# A nanobody against a Blastocladiales NTF2-related export protein

The starting design is a 120-residue nanobody (VHH) with no reliably modelled position on its target, an NTF2-related export protein from Blastocladiales. All structures and binding effects described here are inferred by computation, not observed in experiments.

Target sequence: MPKEAIRTVIDLAAGAADSFVTSYFKFMDEQRASLRSLYKETSNISWNGTAYAGPAYREFYLSLPATKHVIDAYDAHPVLASATPDGNCCFQIIVHGTVKFANEKHARRFTSTFLLAPTPEQANLHYIANECLRFV

Starting nanobody: QVQLQESGGGLVQAGGSLRLSCAASGSISKFYGMGWYRQAPGKQRELVAHSYSGGATIYADSVKGRFTISRDNAKNTVYLQMNSLKPEDTAVYYCNAQSGILPPDSKQYWGQGTQVTVSS

Predicted starting complex, target first:
Amino acid sequence: MPKEAIRTVIDLAAGAADSFVTSYFKFMDEQRASLRSLYKETSNISWNGTAYAGPAYREFYLSLPATKHVIDAYDAHPVLASATPDGNCCFQIIVHGTVKFANEKHARRFTSTFLLAPTPEQANLHYIANECLRFV
Amino acid sequence: QVQLQESGGGLVQAGGSLRLSCAASGSISKFYGMGWYRQAPGKQRELVAHSYSGGATIYADSVKGRFTISRDNAKNTVYLQMNSLKPEDTAVYYCNAQSGILPPDSKQYWGQGTQVTVSS
């Protein structure tokens, strides 16, 4: 890719991460059921070593106690091979922070990675294609 | 609810300039993306320019160097400065806004369109 195009998709990834992190953890904490459409049948999630497809993961996280996330850091990078001429691409996002479950005394430290992919119908609308969470 | 109102279209001679504006009103004051698409008769709607949170701007190849997108976040308004206009730029120009990147809070909003006609 030309240097200007690479910088553009790097800037896109930064904006995507800001938008994603602001919304995702707020919904997970406050309106968890609203996250249903982020996970497709093709989505794959590893939750602290346990594998889920998208539909099963939706049922799983709805069964979890209420959560409170505190995000310490995040970063993102475009998947350059996925970039299209109209500036769309997949984004890799890494998040570090803590999560407090309502039934637990102490917060757990976690690291999560997300692969955000464009939807087929709306290329500038993304969904979670892959997710990997690890308590650390 | 969000409403988008375009203005600034019209008839212009080839080589001329126009400035399009699109003001957003309603319950959302921050958008992940705002920009412009166009549709000529018999053609599919195509991207012209889009401005994203974080500063990225995207232009169609056919308009690079001639069109400039900018935003005034205080007025929740996006602008398209169109210079060196060509007859092939003739189309209805639609403002587009996207509230977020993810489906739960991401909706696409469209204006009604403003006609741009470039005479030879």

Residues are numbered sequentially along each chain, without an antibody numbering scheme. Every edit is to the nanobody. Each variant is compared with the parent sequence, the best design so far, and replaces it only if predicted to bind better.

## Side chains in CDR1 and CDR3

Y32F, in CDR1, is predicted to bind worse. It removes the tyrosine hydroxyl and keeps the ring. Neither version settles into a dependable pose, so no contact explains the difference.

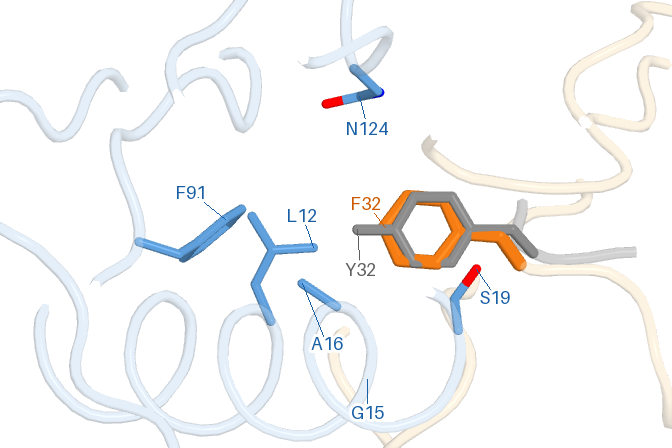
Y32F near target Gly15, Ala16 and Ser19, with the old side chain in gray, the new one in orange and target residues in blue. Here and below, any dashes link polar atoms that lie close in one sampled model; the discussion ignores those that don't recur across predictions.

L102V, in CDR3, is computed to be favorable and enters the parent sequence. The nanobody now has a defined pose, with Val102 against target Phe20, Leu38 and His126. The shorter, branched side chain may fit this largely hydrophobic patch more easily than leucine.

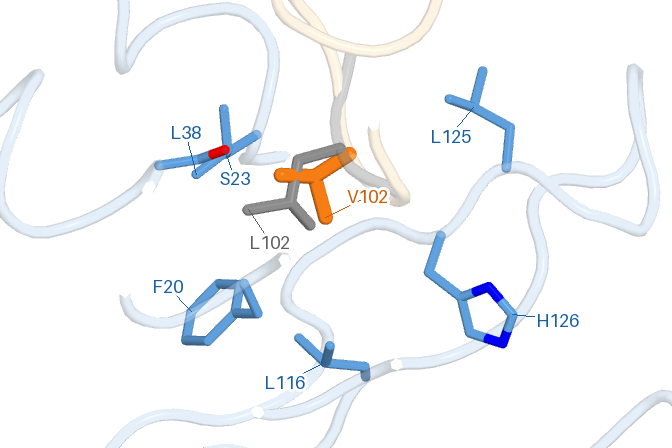
L102V with target Phe20, Leu38 and His126.

## CDR2 and CDR3 along the target's helices

S53Q, in CDR2, is predicted to bind better and is carried forward. Ser53 made a backbone-to-backbone hydrogen bond with target Gly15, whereas Gln53 only grazes Gly15, Asp18 and Ser19. Elsewhere, nanobody Tyr52 gains contact with target Asn124 and Pro104 with target Leu38, while Asp105 stops packing against target Ser23. The local contacts do not explain the gain, which may reflect a small shift of the whole nanobody.

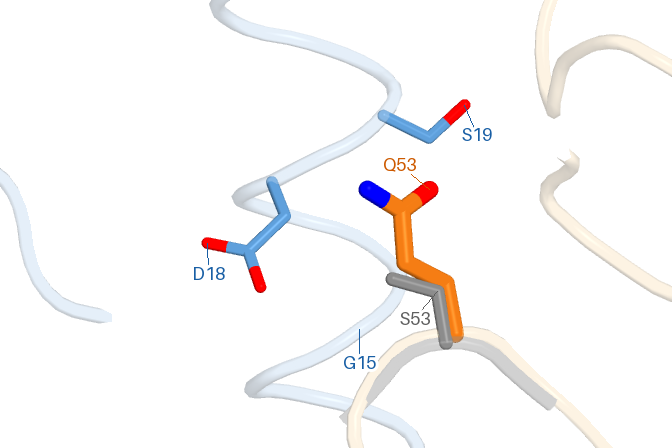
S53Q beside target Gly15, Asp18 and Ser19.

Q53K+I101Y+V102K is predicted to bind far worse, and the pose becomes uncertain. In the parent, Ile101 lies against target Ala16, Ser19, Phe20, Phe91 and His126, and its backbone hydrogen-bonds to Ser19 and His126. Tyrosine could crowd this site, and Lys102 would bring a charge to target Phe20 and Leu38, but the effects cannot be separated.

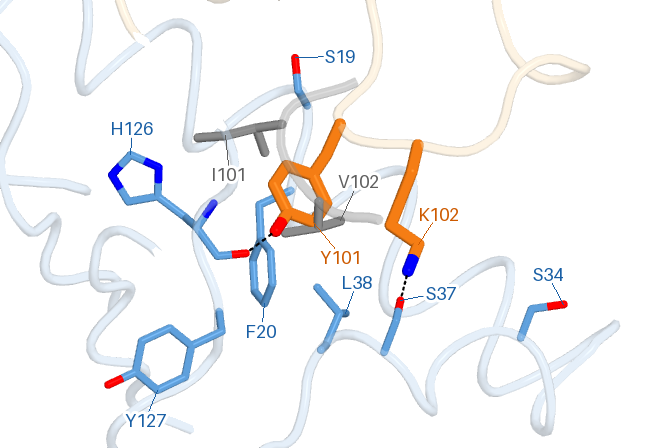
I101Y and V102K near target Ser19, Phe20, Leu38 and His126.

G54R leaves predicted binding about the same and is not kept. Gly54 only brushed target Gly15, while arginine rests on Ala14 and Gly15 and forms a salt bridge with Asp18. Nanobody Asp105 regains target Ser23, and Pro104 loses target Leu38. The cost of desolvating the charges and ordering a long side chain may cancel the salt bridge's benefit.

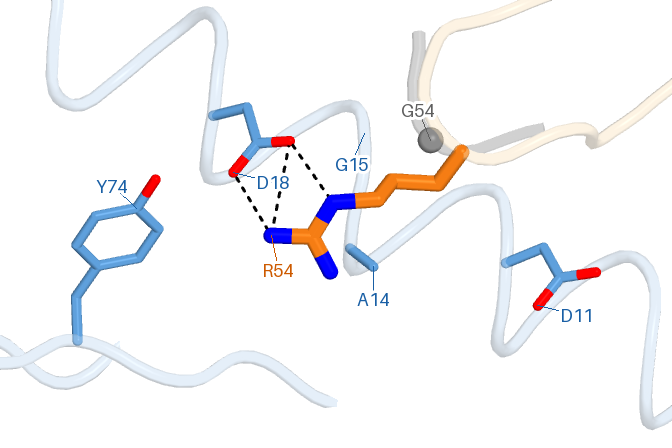
G54R with target Ala14, Gly15 and Asp18.

## The CDR3 loop and its neighbors

G33L+G100R+P104V is computed to be favorable and becomes the parent sequence. In CDR1, Leu33 reaches target Asn124, where glycine had no steady contact. Arg100 trades glycine's faint contact with target Ser19 for a hydrogen bond to Ser23 and packing against Phe27. Val104 keeps proline's contacts with target Phe27, Ser34 and Leu38 and adds Leu35.

Nearby, nanobody Gln98 gains target Leu125, and the Pro103 backbone hydrogen-bonds to target Ser37. Tyr52 loses its packing against target Asn124, and Asp105 its hydrogen bond to target Ser23. This variant alone cannot show which edit matters.

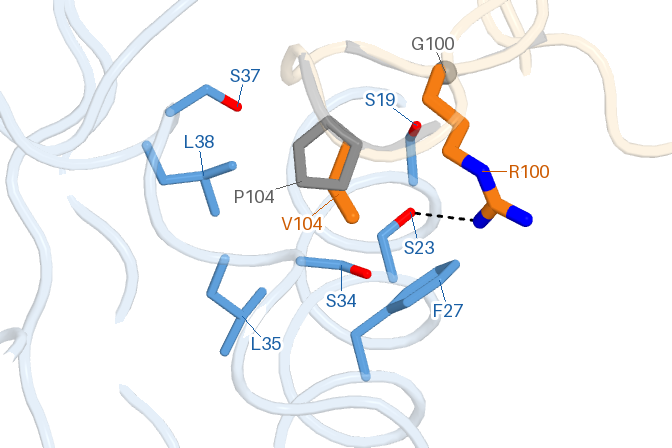
P104V and G100R with target Ser23, Phe27, Ser34, Leu35 and Leu38.

I101L is computed to be neutral, so isoleucine stays. Leucine retains the backbone hydrogen bonds and the packing against target Ala16 and His126, but gives up packing with Ser19, Phe20 and Phe91. Nanobody Val102 picks up His126, which may compensate. The site appears to accept either shape of this hydrophobic side chain.

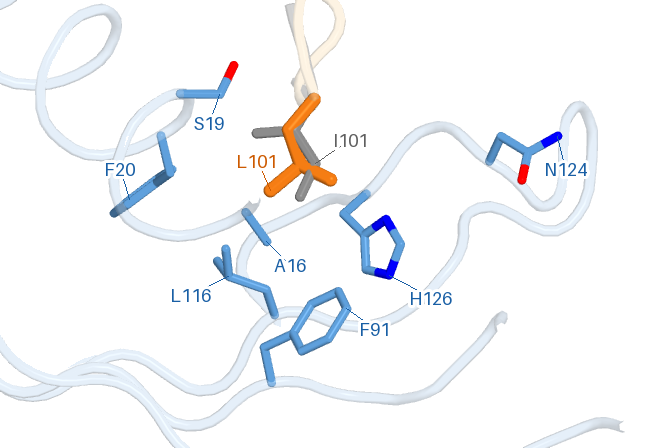
I101L among target Ala16, Ser19, Phe20, Phe91 and His126.

Q53S+R100G+V104P is predicted to bind about as well as the parent, which is retained. Ser53 hydrogen-bonds to the backbone of target Gly15, where glutamine had packed. Gly100 gives up target Ser23 and Phe27, and Pro104 gives up Leu35. Nanobody Gln98 loses packing and Pro103 its hydrogen bond, but Asp105 engages target Ser23 and Ser106 meets target Leu125.

These reversions leave only G33L and L102V. Because that pair matches a design two improvements beyond L102V alone, Leu33 is the likely source of much of the computed gain.

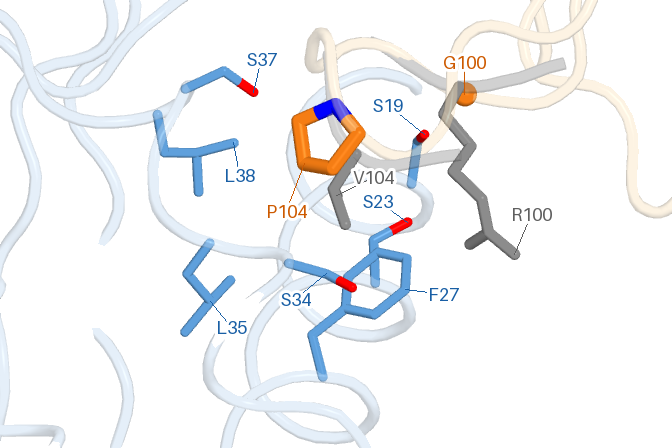
V104P and R100G with target Ser23, Phe27, Ser34 and Leu38.

Q53H+Q98N+Q108H is computed to be strongly unfavorable, leaving no trustworthy pose. In the parent, Gln53 rests on target Gly15 and Gln108 skims target Gln122. Gln98 lies along target Asn124 and Leu125 and hydrogen-bonds to the Asn124 backbone. Asparagine may be too short to make that bond, though either histidine could also contribute.

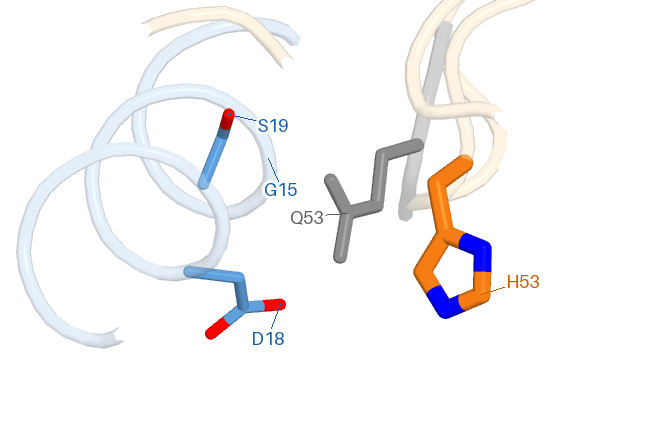
Q53H laid onto the parent's pose, beside target Gly15, Asp18 and Ser19.

## The CDR2 flank and adjoining loops

A56I is predicted to bind far worse. Alanine sits against target Asp11 and Leu12, whereas isoleucine keeps only Asp11. A methyl group probably suits the close approach to this helix, with too little room for a bulky branch.

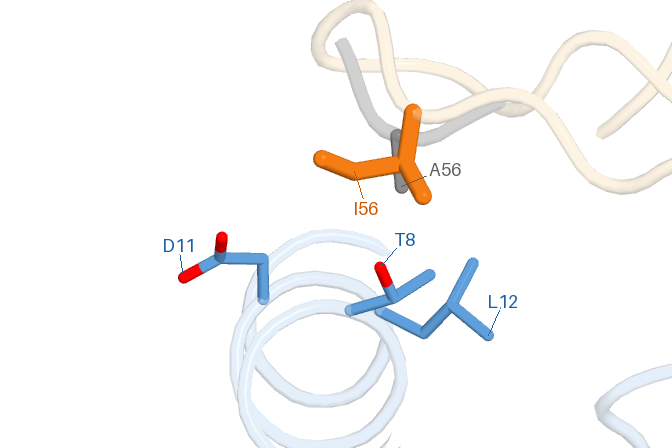
A56I facing target Thr8, Asp11 and Leu12.

L33I+S99M+V104G is also computed to be strongly unfavorable, and the nanobody can no longer be placed reliably. The edits reshape the side chain touching target Asn124, enlarge a serine that just reaches target Ser19, and remove the side chain covering target Phe27, Ser34, Leu35 and Leu38. Lost packing and crowding are both plausible causes.

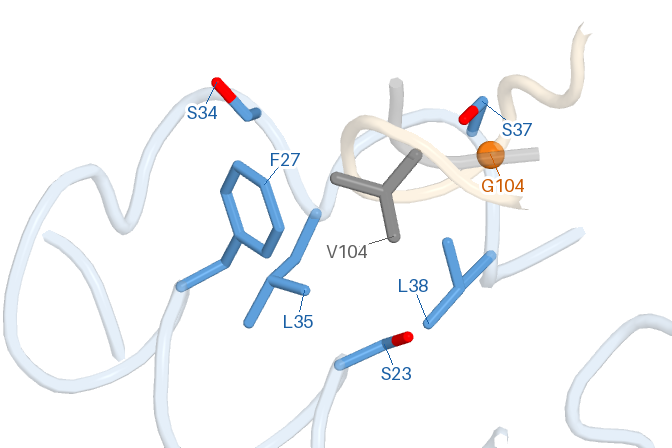
V104G laid onto the parent's pose, near target Phe27, Ser34, Leu35 and Leu38.

With Y32I+A56Q+I101T, predicted binding is much worse and the pose is unresolved. The variant removes the Tyr32 ring from target Gly15, Ala16 and Ser19 and enlarges position 56. It also puts a smaller, polar residue into Ile101's largely hydrophobic site. Any of these could be costly.

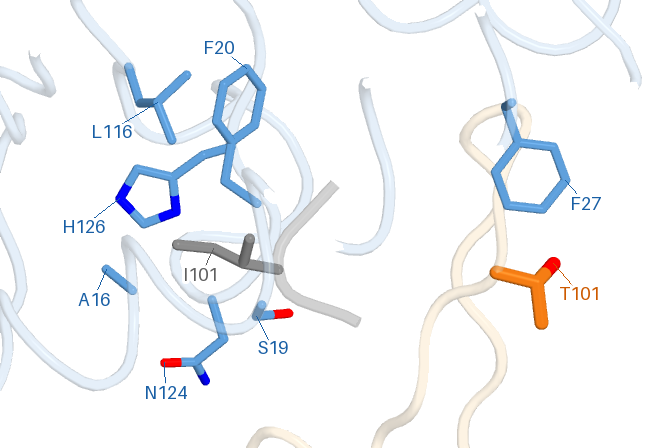
I101T laid onto the parent's pose, among target Ala16, Ser19, Phe20 and His126.

A56G+T57S+I101V is predicted to bind far worse, although it keeps a defined pose. Gly56 makes only glancing contact with target Thr8, Asp11 and Leu12, and Ser57, like threonine, grazes Thr8. Val101 preserves the backbone hydrogen bonds but loses target Phe20 and Phe91. Leu101 lost those contacts without a computed penalty, so their absence alone is an unlikely explanation. Trimming several side chains together may loosen the fit.

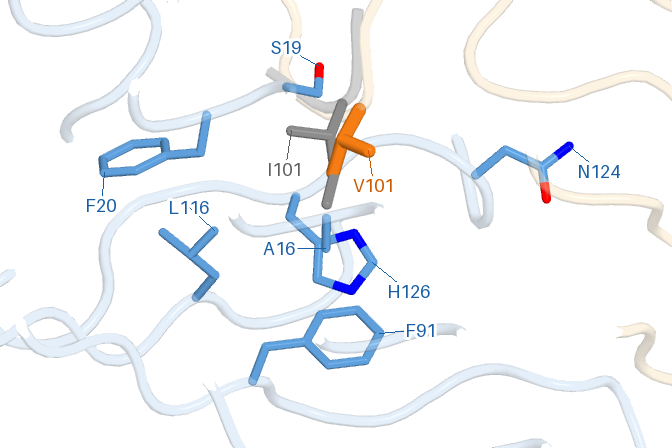
I101V with target Ala16, Ser19, Phe20, Phe91 and His126.

T57G is computed to be strongly unfavorable. A faint contact with target Thr8 disappears, and nanobody Arg100 leaves target Phe27. These changes seem too small to explain the result. Threonine may instead support the shape of CDR2, which glycine would make more flexible.

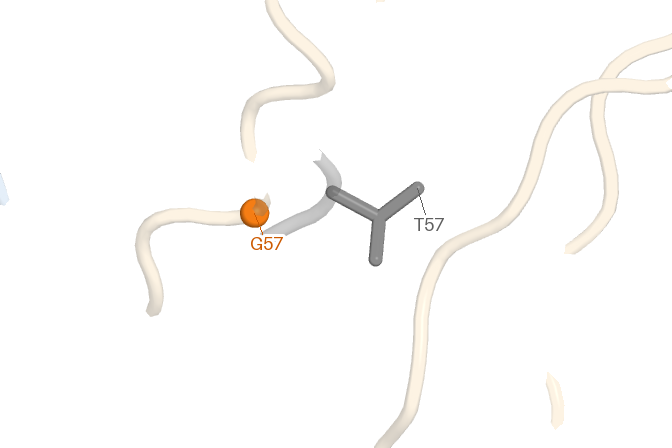
T57G, with no target residue close enough to be drawn.

## CDR3 and CDR1 around target Ser19 and Phe27

S99D+R100Y+I101A is predicted to bind much worse, with no dependable pose. It places a negative charge near target Ser19, replaces the arginine that bonds to target Ser23, and cuts the side chain at 101 to a methyl group. Emptying that hydrophobic site is a plausible cause, but is not tested separately.

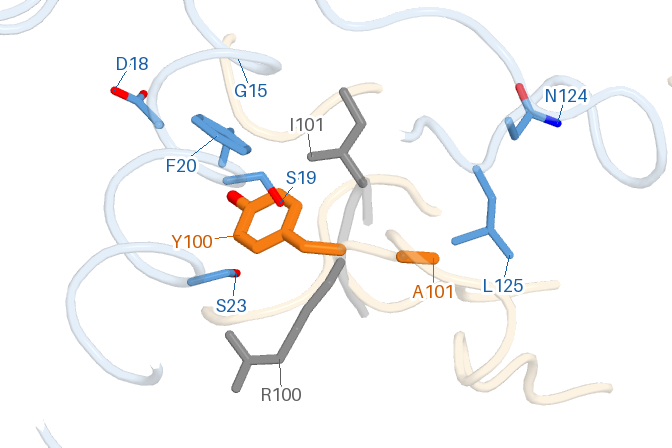
I101A and R100Y laid onto the parent's pose, near target Ser19, Phe20 and Ser23.

R100G makes little difference to predicted binding and is not adopted. Arginine's contacts with target Ser23 and Phe27 give way to light touches on Ser19 and Leu125. Nanobody Gln98, Pro103 and Val104 also lose contacts, while Asp105 takes over hydrogen bonding to Ser23. That exchange may be why arginine is dispensable.

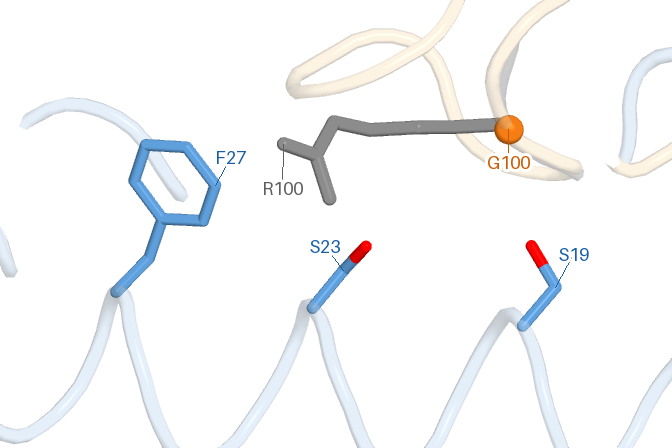
R100G beside target Ser19, Ser23 and Phe27.

V104L is computed to be neutral, and valine remains. Leucine keeps target Phe27, Ser34, Leu35 and Leu38 and adds Ser23, while nanobody Asp105 loses Phe27. Proline, valine and leucine all seem to cover this patch adequately.

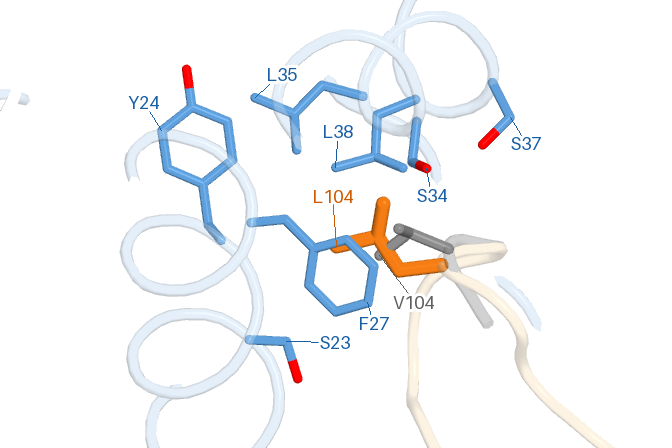
V104L with target Ser23, Phe27, Ser34, Leu35 and Leu38.

Y32S is predicted to bind far worse, and the pose is lost. Serine has a hydroxyl but lacks the ring that lies across target Gly15, Ala16 and Ser19. These small residues probably leave a flat surface suited to an aromatic side chain. Since Y32F was also computed to be unfavorable, albeit in the starting design, both the ring and its hydroxyl may matter.

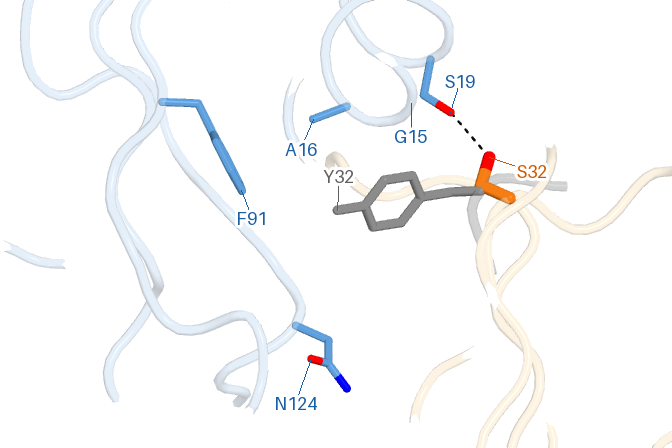
Y32S facing target Gly15, Ala16 and Ser19.

## The whole interface

The best design overall carries G33L+S53Q+G100R+L102V+P104V. It is predicted to bind far better than the starting design, with a confidently modelled interface.

Final nanobody: QVQLQESGGGLVQAGGSLRLSCAASGSISKFYLMGWYRQAPGKQRELVAHSYQGGATIYADSVKGRFTISRDNAKNTVYLQMNSLKPEDTAVYYCNAQSRIVPVDSKQYWGQGTQVTVSS

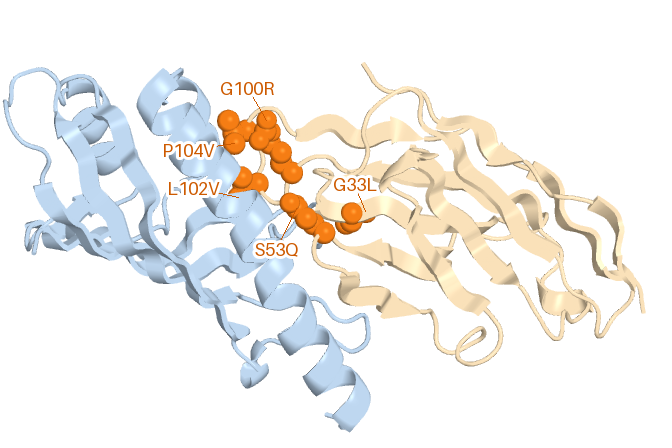
The final complex, with the target in pale blue, the nanobody in pale orange and side chains that differ from the start as orange spheres.

## What this target wants

The predictions favor a hydrophobic CDR3 segment anchored by backbone hydrogen bonds to target Ser19, Ser37 and His126. Nanobody position 101 suits isoleucine or leucine. Position 102 suits valine, against target Phe20 and Leu38, and 104 accepts proline, valine or leucine beside target Phe27.

Around that core, the predictions favor nanobody Tyr32 over target Gly15, Ala16 and Ser19, Leu33 against target Asn124, and Ala56 close to target Asp11 and Leu12, with Thr57 retained. Gln98, bonded to the target's Asn124 backbone, is worth preserving, though it is never edited alone. Arginine at 54 or 100 adds polar contacts without a clear computed benefit.

The clearest edits to avoid are a bulky branch at 56, glycine at 57 and loss of tyrosine at 32. Small, polar or aromatic residues at 101, lysine at 102 and glycine at 104 are also suspect, although they are predicted to bind worse only in combination with other edits.